# Nanobody substitutions against a bacterial flavoprotein domain-containing protein

Target sequence: MFDILVLLPCTGNTIAKLANGITDTPALMAAKAHLRNNRPLLISLSTNDALGMNMKNIGILMNTKHIFFIPFAQDNPGKKPNSMISHTELLIPSIEAALEGRQIQPVIGGAPCVE

Starting nanobody, numbered sequentially along its chain: DVQLVESGGGLVHPGGSLRLSCAASGRGFSNFPMGWFRQAPGKDREFVAAIDASGGTTYYADSVQGRFTISRDNDKNSVYLQMNSLKPEDTAVYYCAALEFRPLEGMMGVRAYWGRGTQVTVSS

In silico complex, binder last:
Amino acid sequence: MFDILVLLPCTGNTIAKLANGITDTPALMAAKAHLRNNRPLLISLSTNDALGMNMKNIGILMNTKHIFFIPFAQDNPGKKPNSMISHTELLIPSIEAALEGRQIQPVIGGAPCVE
Amino acid sequence: DVQLVESGGGLVHPGGSLRLSCAASGRGFSNFPMGWFRQAPGKDREFVAAIDASGGTTYYADSVQGRFTISRDNDKNSVYLQMNSLKPEDTAVYYCAALEFRPLEGMMGVRAYWGRGTQVTVSS
């Protein structure tokens, strides 16, 4: 039994299935089992429709106990306005925060911002 | 199993310095990211600092940034926390942690190993 399970990368399809209780892959089955044992699940989001159809599903998951996110942001707001991707360089601190039951902050936009 | 033993805690006056050490036994230390957590009485355990396996990237909680420095010596299987400009708010039991990553299909499993902790007290 792992202390933390990380969905890396977590695609839009995986996000939608997880938010709606679908467990038709080994990763989704493992995630469900992990959460039922009250152990943290860490999501490394990577999807083109985060701000589109999947925004609802992301909202469900962010409001779910024991689910934590590696901070994420729009990767190319000018050319891919709905796309978001996780800051994978923050994997280790995200795991450390999840081990204490805490969502690392800021969870959205944690990318470097020019002034 | 990996075993972690912290040392170097003690009583220090505000503004002072202390260096914590964490000795690891077991295989694979050089492959494990390491970190320090602390827990004050009546409070939740909180993240302090982390370092990747190679030692190239470090991470710090905002409350310790600029005052604490994490480092590692893979030849000695040890991780260190240099604590400068100590404040009474830094009083806590400090725990060393190691992360073991296990790749799986479509995901990654993580096991955390914890030391027993070392007491740091910052008091006048």

All structures and binding outcomes here are computed predictions, with no experiment behind them.

## F to Y at position 101, R to W at position 102

How do these aromatic substitutions in CDR3 fare?

Result: Predicted affinity is essentially unchanged, so the starting design remains the incumbent. Y101 keeps target I95 and adds L91, while W102 rests against target F2 as arginine does.

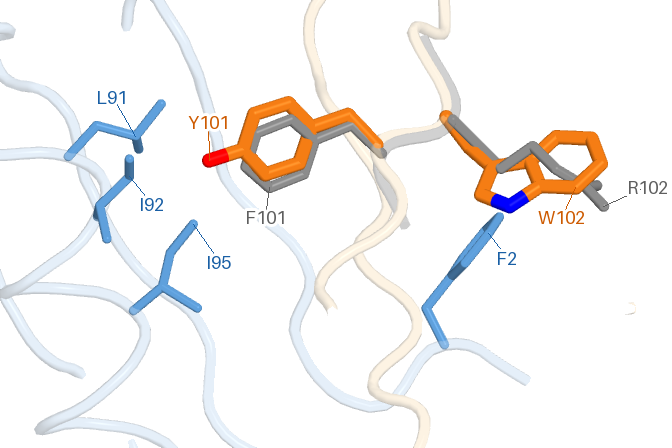
Y101 and W102 (orange, old side chains gray) near target F2, L91, I92 and I95 (blue). Here and below, any dashes link polar atoms that lie close in one sampled model; the text goes by what most predictions agree on, which may be fewer bonds.

## R to P at position 111

What does proline do here in CDR3?

Result: Predicted affinity is far lower. R111 lies against target F2, but the variant has no reliable pose. Proline may distort the neighboring backbone, which hydrogen-bonds to the target's strand.

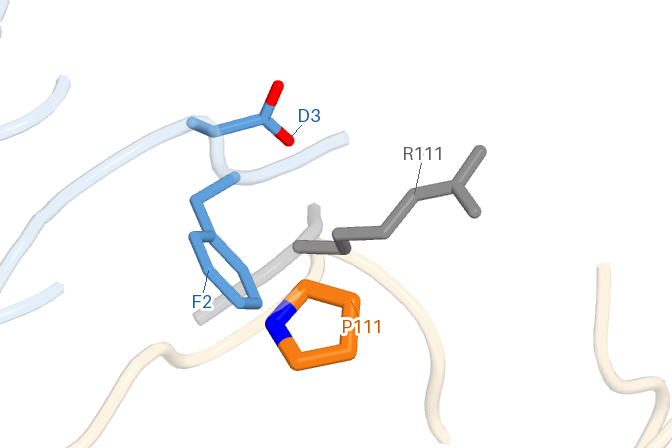
R to P at position 111, near target F2 and D3.

## A to P at position 53

And proline in CDR2?

Result: Predicted affinity is higher, making this the incumbent. Neither residue steadily touches the target. Binder F37 gains target L99 and binder A50 gains target E96, while binder Y59 loses its hydrogen bond to target E89. Proline may help indirectly by stiffening the loop.

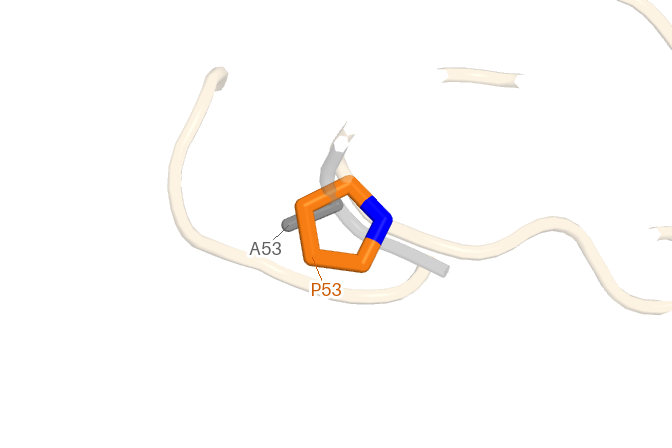
A to P at position 53, with no target residue nearby.

## G to I at position 106, V to Y at position 110

How does extra bulk affect CDR3?

Result: The variant has far lower predicted affinity and cannot be placed confidently. G106 only grazes the target, whereas V110 pairs its backbone with target D3 and I4 and nestles against I4 and I95. Either substitution could cause crowding.

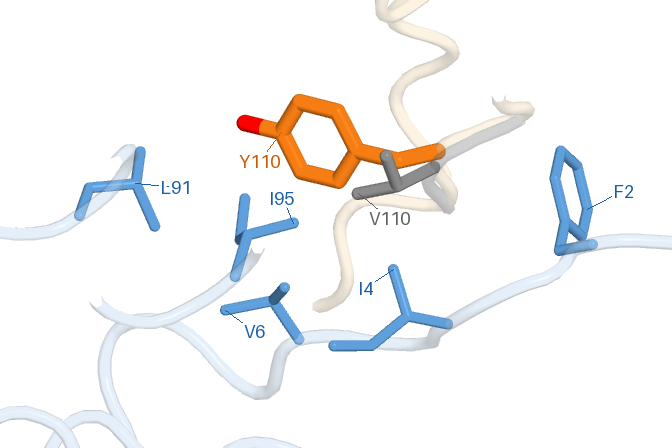
V to Y at position 110, near target I4, V6 and I95.

## M to W at position 107, R to W at position 111

What follows from two tryptophans?

Result: Predicted affinity is much lower, and no dependable pose emerges. Binder M107 fits among target L5, L7, A27 and A30, where a rigid ring may not. Replacing R111, beside target F2, could also contribute.

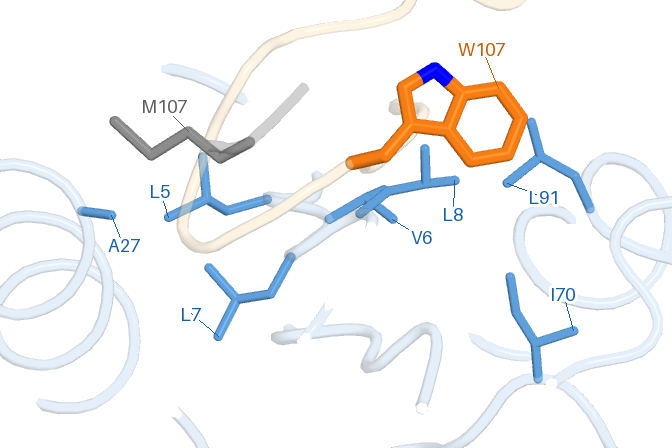
M to W at position 107, overlaid on the incumbent's pose near target L5, L7 and A27.

## R to N at position 111

Does a shorter, neutral side chain suit this site?

Result: Predicted affinity is lower. N111 keeps target F2 and adds a hydrogen bond to the D3 backbone, while binder F37 loses target L99. These contacts do not clearly explain the decline.

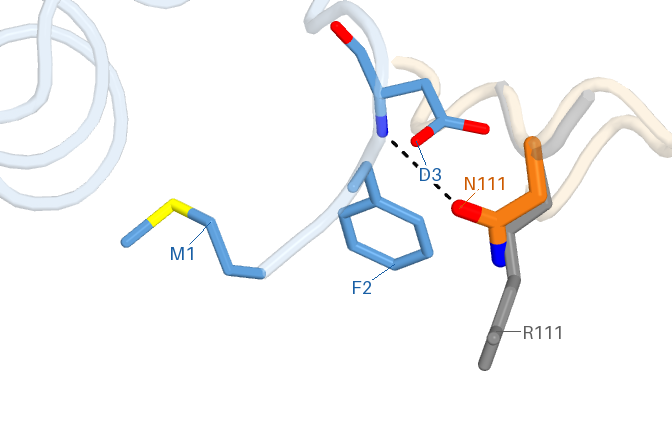
R to N at position 111, near target M1, F2 and D3.

## V to Y at position 110

What does this tyrosine do alone?

Result: Predicted affinity is again far lower, with no trustworthy pose, so this substitution suffices without I106. The space valine fills between target I4 and I95 probably accommodates tyrosine poorly.

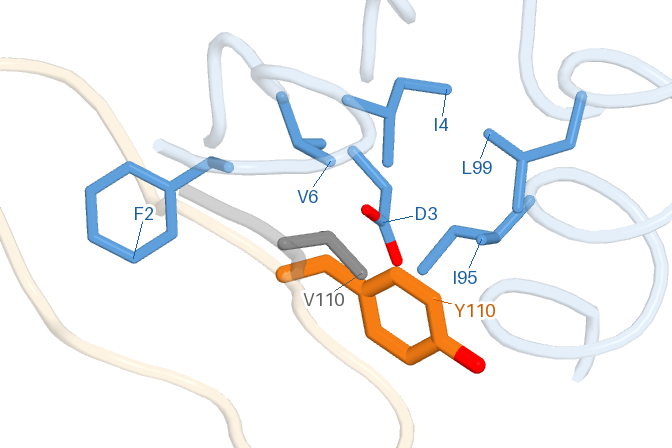
V to Y at position 110, near target D3, I4, I95 and L99.

## M to F at position 108, A to S at position 112

What do a ring and a hydroxyl bring?

Result: They give lower predicted affinity. F108 keeps methionine's contacts and adds target L8; S112 trades target L99 for another hydrogen bond to D3. Other contacts shift both ways, leaving the cause unclear.

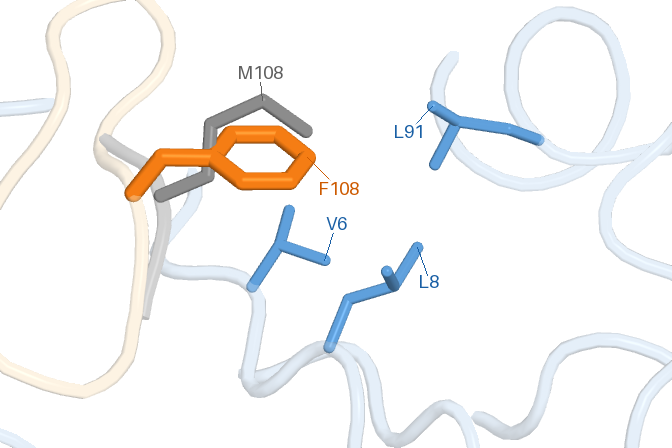
M to F at position 108, near target V6, L8 and L91.

## M to I at position 108, A to H at position 112

What about isoleucine and histidine instead?

Result: Predicted affinity is far higher, and both join P53 in the incumbent. I108 keeps the backbone bond to target V6, but its packing moves from V6 and L91 to L8. H112 leaves target L99, keeps its backbone bond to D3 and adds hydrogen bonds to D3 and E96, also leaning on E96. Elsewhere, binder Y59 regains target E89 and binder F101 reaches target L91. Histidine plausibly suits the two acidic residues, though neither substitution is tested alone.

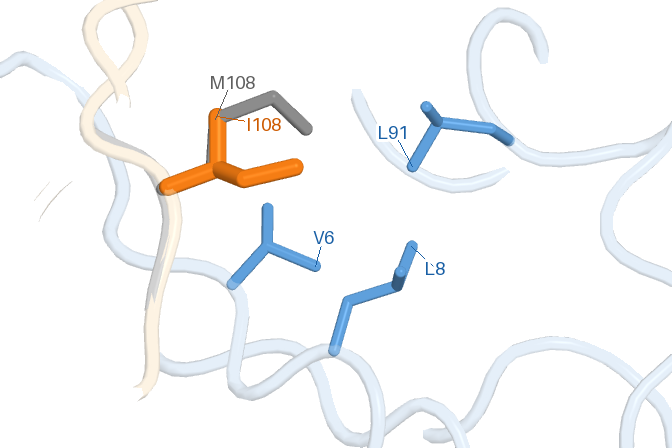
M to I at position 108, near target V6, L8 and L91.

## A to H at position 50

How does a larger residue fare here in CDR2?

Result: Predicted affinity drops far lower. H50 presses on target I92, which alanine only brushes, but binder Y59 loses its bond to target E89 and binder H112 its packing against target E96. The bulk may displace the nanobody.

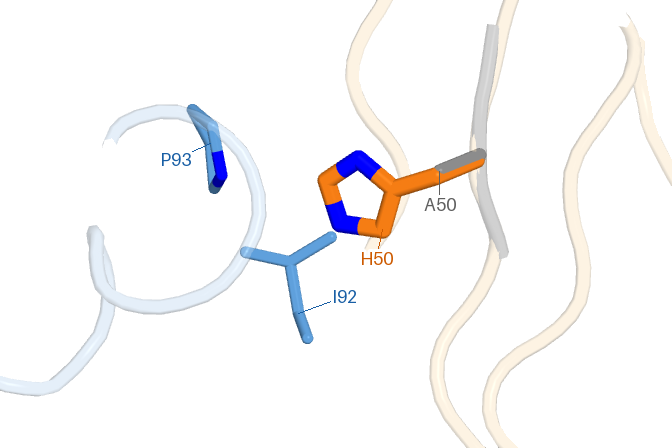
A to H at position 50, near target I92 and P93.

## P to V at position 33, Y to F at position 59

What happens when CDR1 and CDR2 change together?

Result: The pair yields much lower predicted affinity. Both positions keep their packing around target I92, but F59 lacks the hydroxyl that bonds to target E89, and binder H112 loses a bond to target D3. The P53 variant improves despite losing the E89 bond, so that loss may not be decisive.

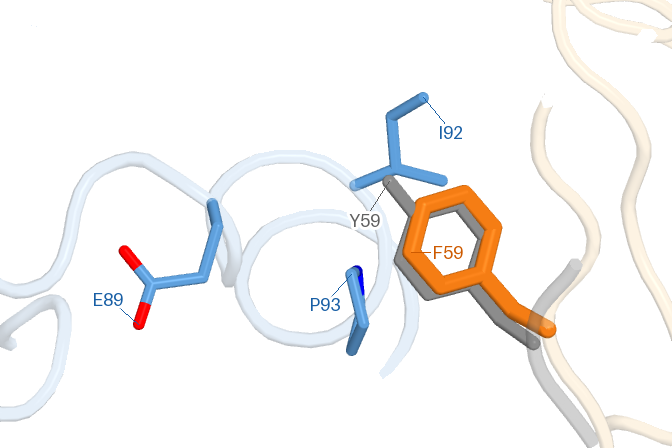
Y to F at position 59, near target E89, I92 and P93.

## P to A at position 33, F to T at position 101

How do smaller side chains fare against the target's helix?

Result: Predicted affinity is far lower. A33 only skims target I92, proline's packing partner, and T101 gives up phenylalanine's contacts with target L91 and I95. Lost hydrophobic cover is the likely cost.

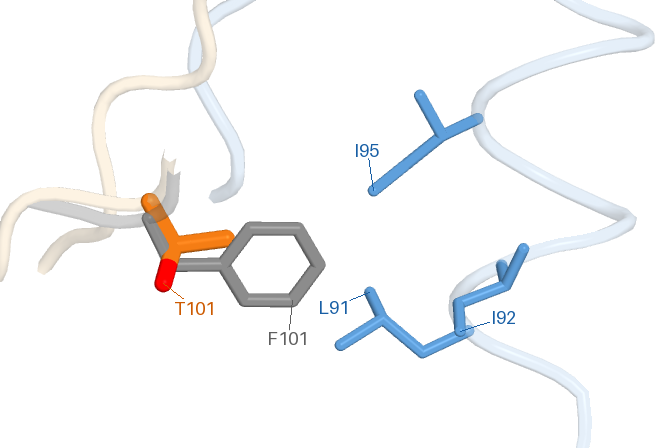
F to T at position 101, near target L91, I92 and I95.

## L to S at position 104, V to S at position 110

What do two serines do?

Result: They leave predicted affinity lower. S104 loses target F2, and S110 keeps its backbone bonds but no longer packs against target I4 and I95. Binder H112 also loses contacts. Backbone pairing apparently benefits from nonpolar support.

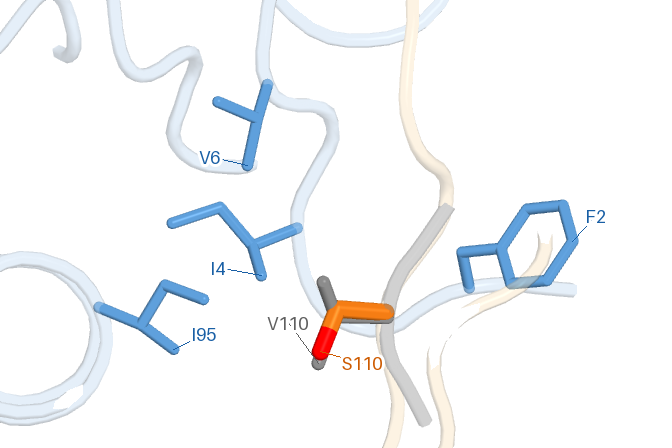
V to S at position 110, near target I4, V6 and I95.

## L to I at position 99, H to V at position 112

Do beta-branched residues suit the ends of CDR3?

Result: Predicted affinity comes out lower. Binder I99, like leucine, hardly meets the target. V112 rests on target D3 and L99 but cannot form histidine's side-chain bonds to D3 and E96, probably the greater loss.

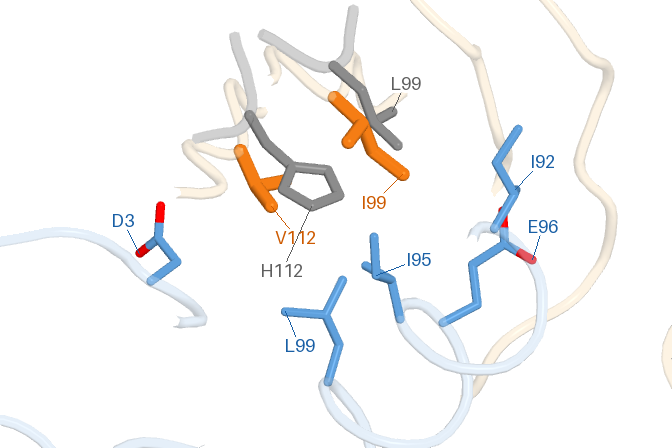
L to I at position 99 and H to V at position 112, near target D3, I95 and E96.

## I to N at position 108, G to K at position 109

How do polar residues fare along the target's strand?

Result: Predicted affinity is much lower. N108 keeps the backbone bond to target V6 but loses L8. K109 gains target F2 as binder L104 loses it, and binder F47 loses its bond to target E100. This greasy surface probably disfavors polar groups.

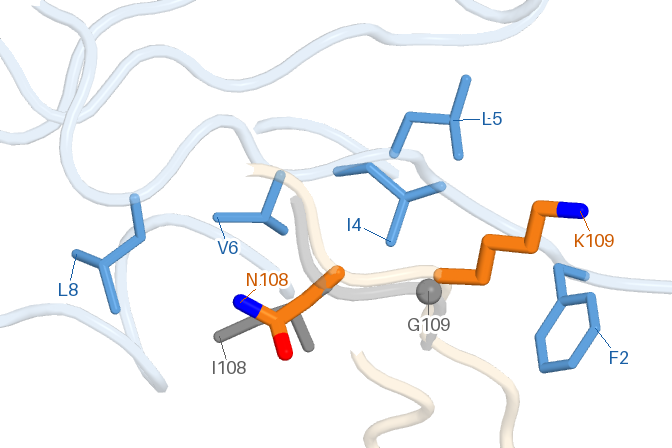
I to N at position 108 and G to K at position 109, near target F2, V6 and L8.

## L to I at position 99, G to F at position 109

What if a ring replaces that glycine, alongside I99?

Result: Predicted affinity is higher, and both substitutions enter the incumbent. F109 covers target F2 and L5, which glycine scarcely reaches, while I99 stays peripheral. Binder G106 gains a backbone bond to target L8, and binder M107 exchanges target L7 and A30 for P26. The ring's packing is a plausible cause, but it is not isolated.

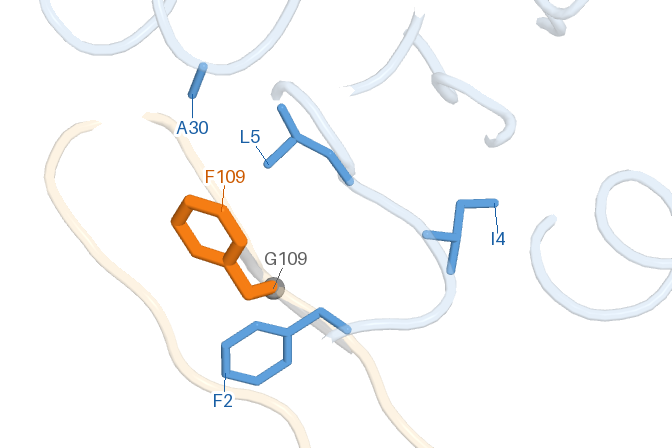
G to F at position 109, near target F2, I4, L5 and A30.

## P to H at position 33

Does histidine suit CDR1?

Result: This variant's predicted affinity is lower. H33 retains proline's contact with target I92, but binder F101 loses target L91, suggesting that the larger residue disturbs nearby packing.

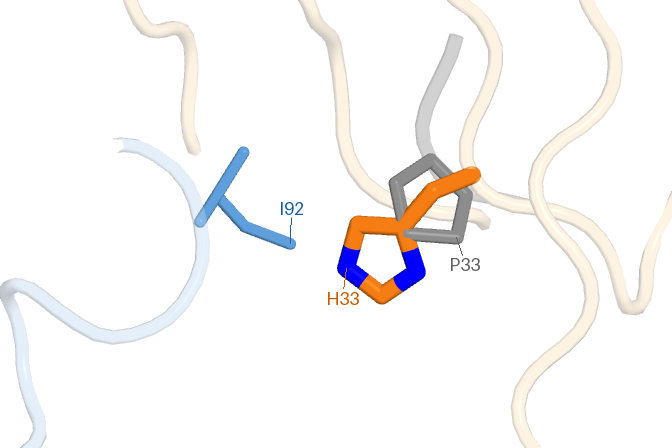
P to H at position 33, near target I92.

## F to M at position 101, V to Y at position 110

How does tyrosine fare in the remodelled loop, paired with methionine?

Result: Predicted affinity is far lower. This time a pose holds: Y110 keeps valine's contacts, adds target E96 and L99, and hydrogen-bonds to E96. However, binder H112 stops packing against target E96, and M101 keeps target I92 but loses L91 and I95. Either substitution may be responsible.

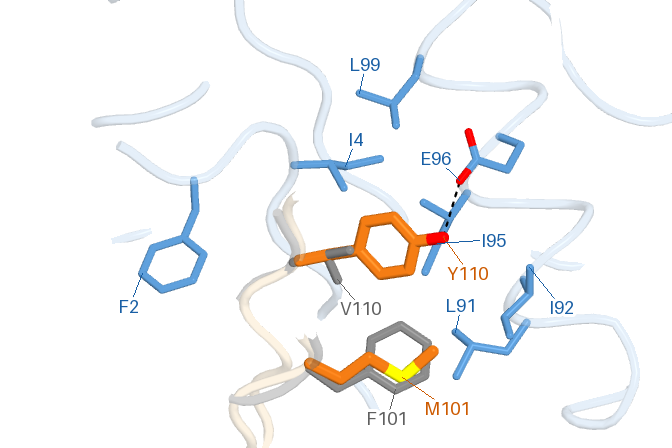
F to M at position 101 and V to Y at position 110, near target I4, I92, I95 and E96.

## The final design

The best design carries P53, I99, I108, F109 and H112, with a confidently modelled interface and far higher predicted affinity than the start.

Final sequence: DVQLVESGGGLVHPGGSLRLSCAASGRGFSNFPMGWFRQAPGKDREFVAAIDPSGGTTYYADSVQGRFTISRDNDKNSVYLQMNSLKPEDTAVYYCAAIEFRPLEGMIFVRHYWGRGTQVTVSS

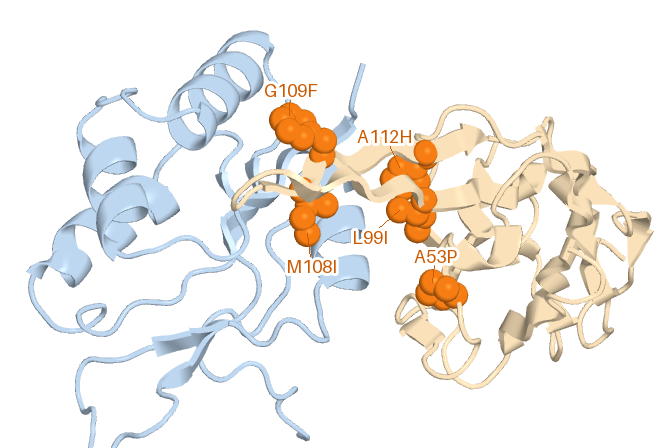
The final complex, with the target pale blue, the nanobody pale orange and substituted side chains as orange spheres.

## What this target wants

The predictions favor a CDR3 whose backbone, at positions 106, 108, 110 and 112, hydrogen-bonds along target residues D3 to L8. Hydrophobic side chains support it: M107 against target L5, P26 and A27, I108 against target L8, F109 over target F2 and L5, and compact V110 between target I4 and I95. At position 112 they favor histidine bridging target D3 and E96.

The target's helix is covered by binder P33 and the aromatic F37, F47, Y59 and F101, with a small residue preferred at position 50 and proline at 53.

The predictions argue against tyrosine at 110, proline or asparagine at 111, and histidine at 33 or 50. Paired substitutions also caution against tryptophan at 107, polar residues at 108 to 110, and losing the ring at 101. Added contacts alone do not ensure higher predicted affinity.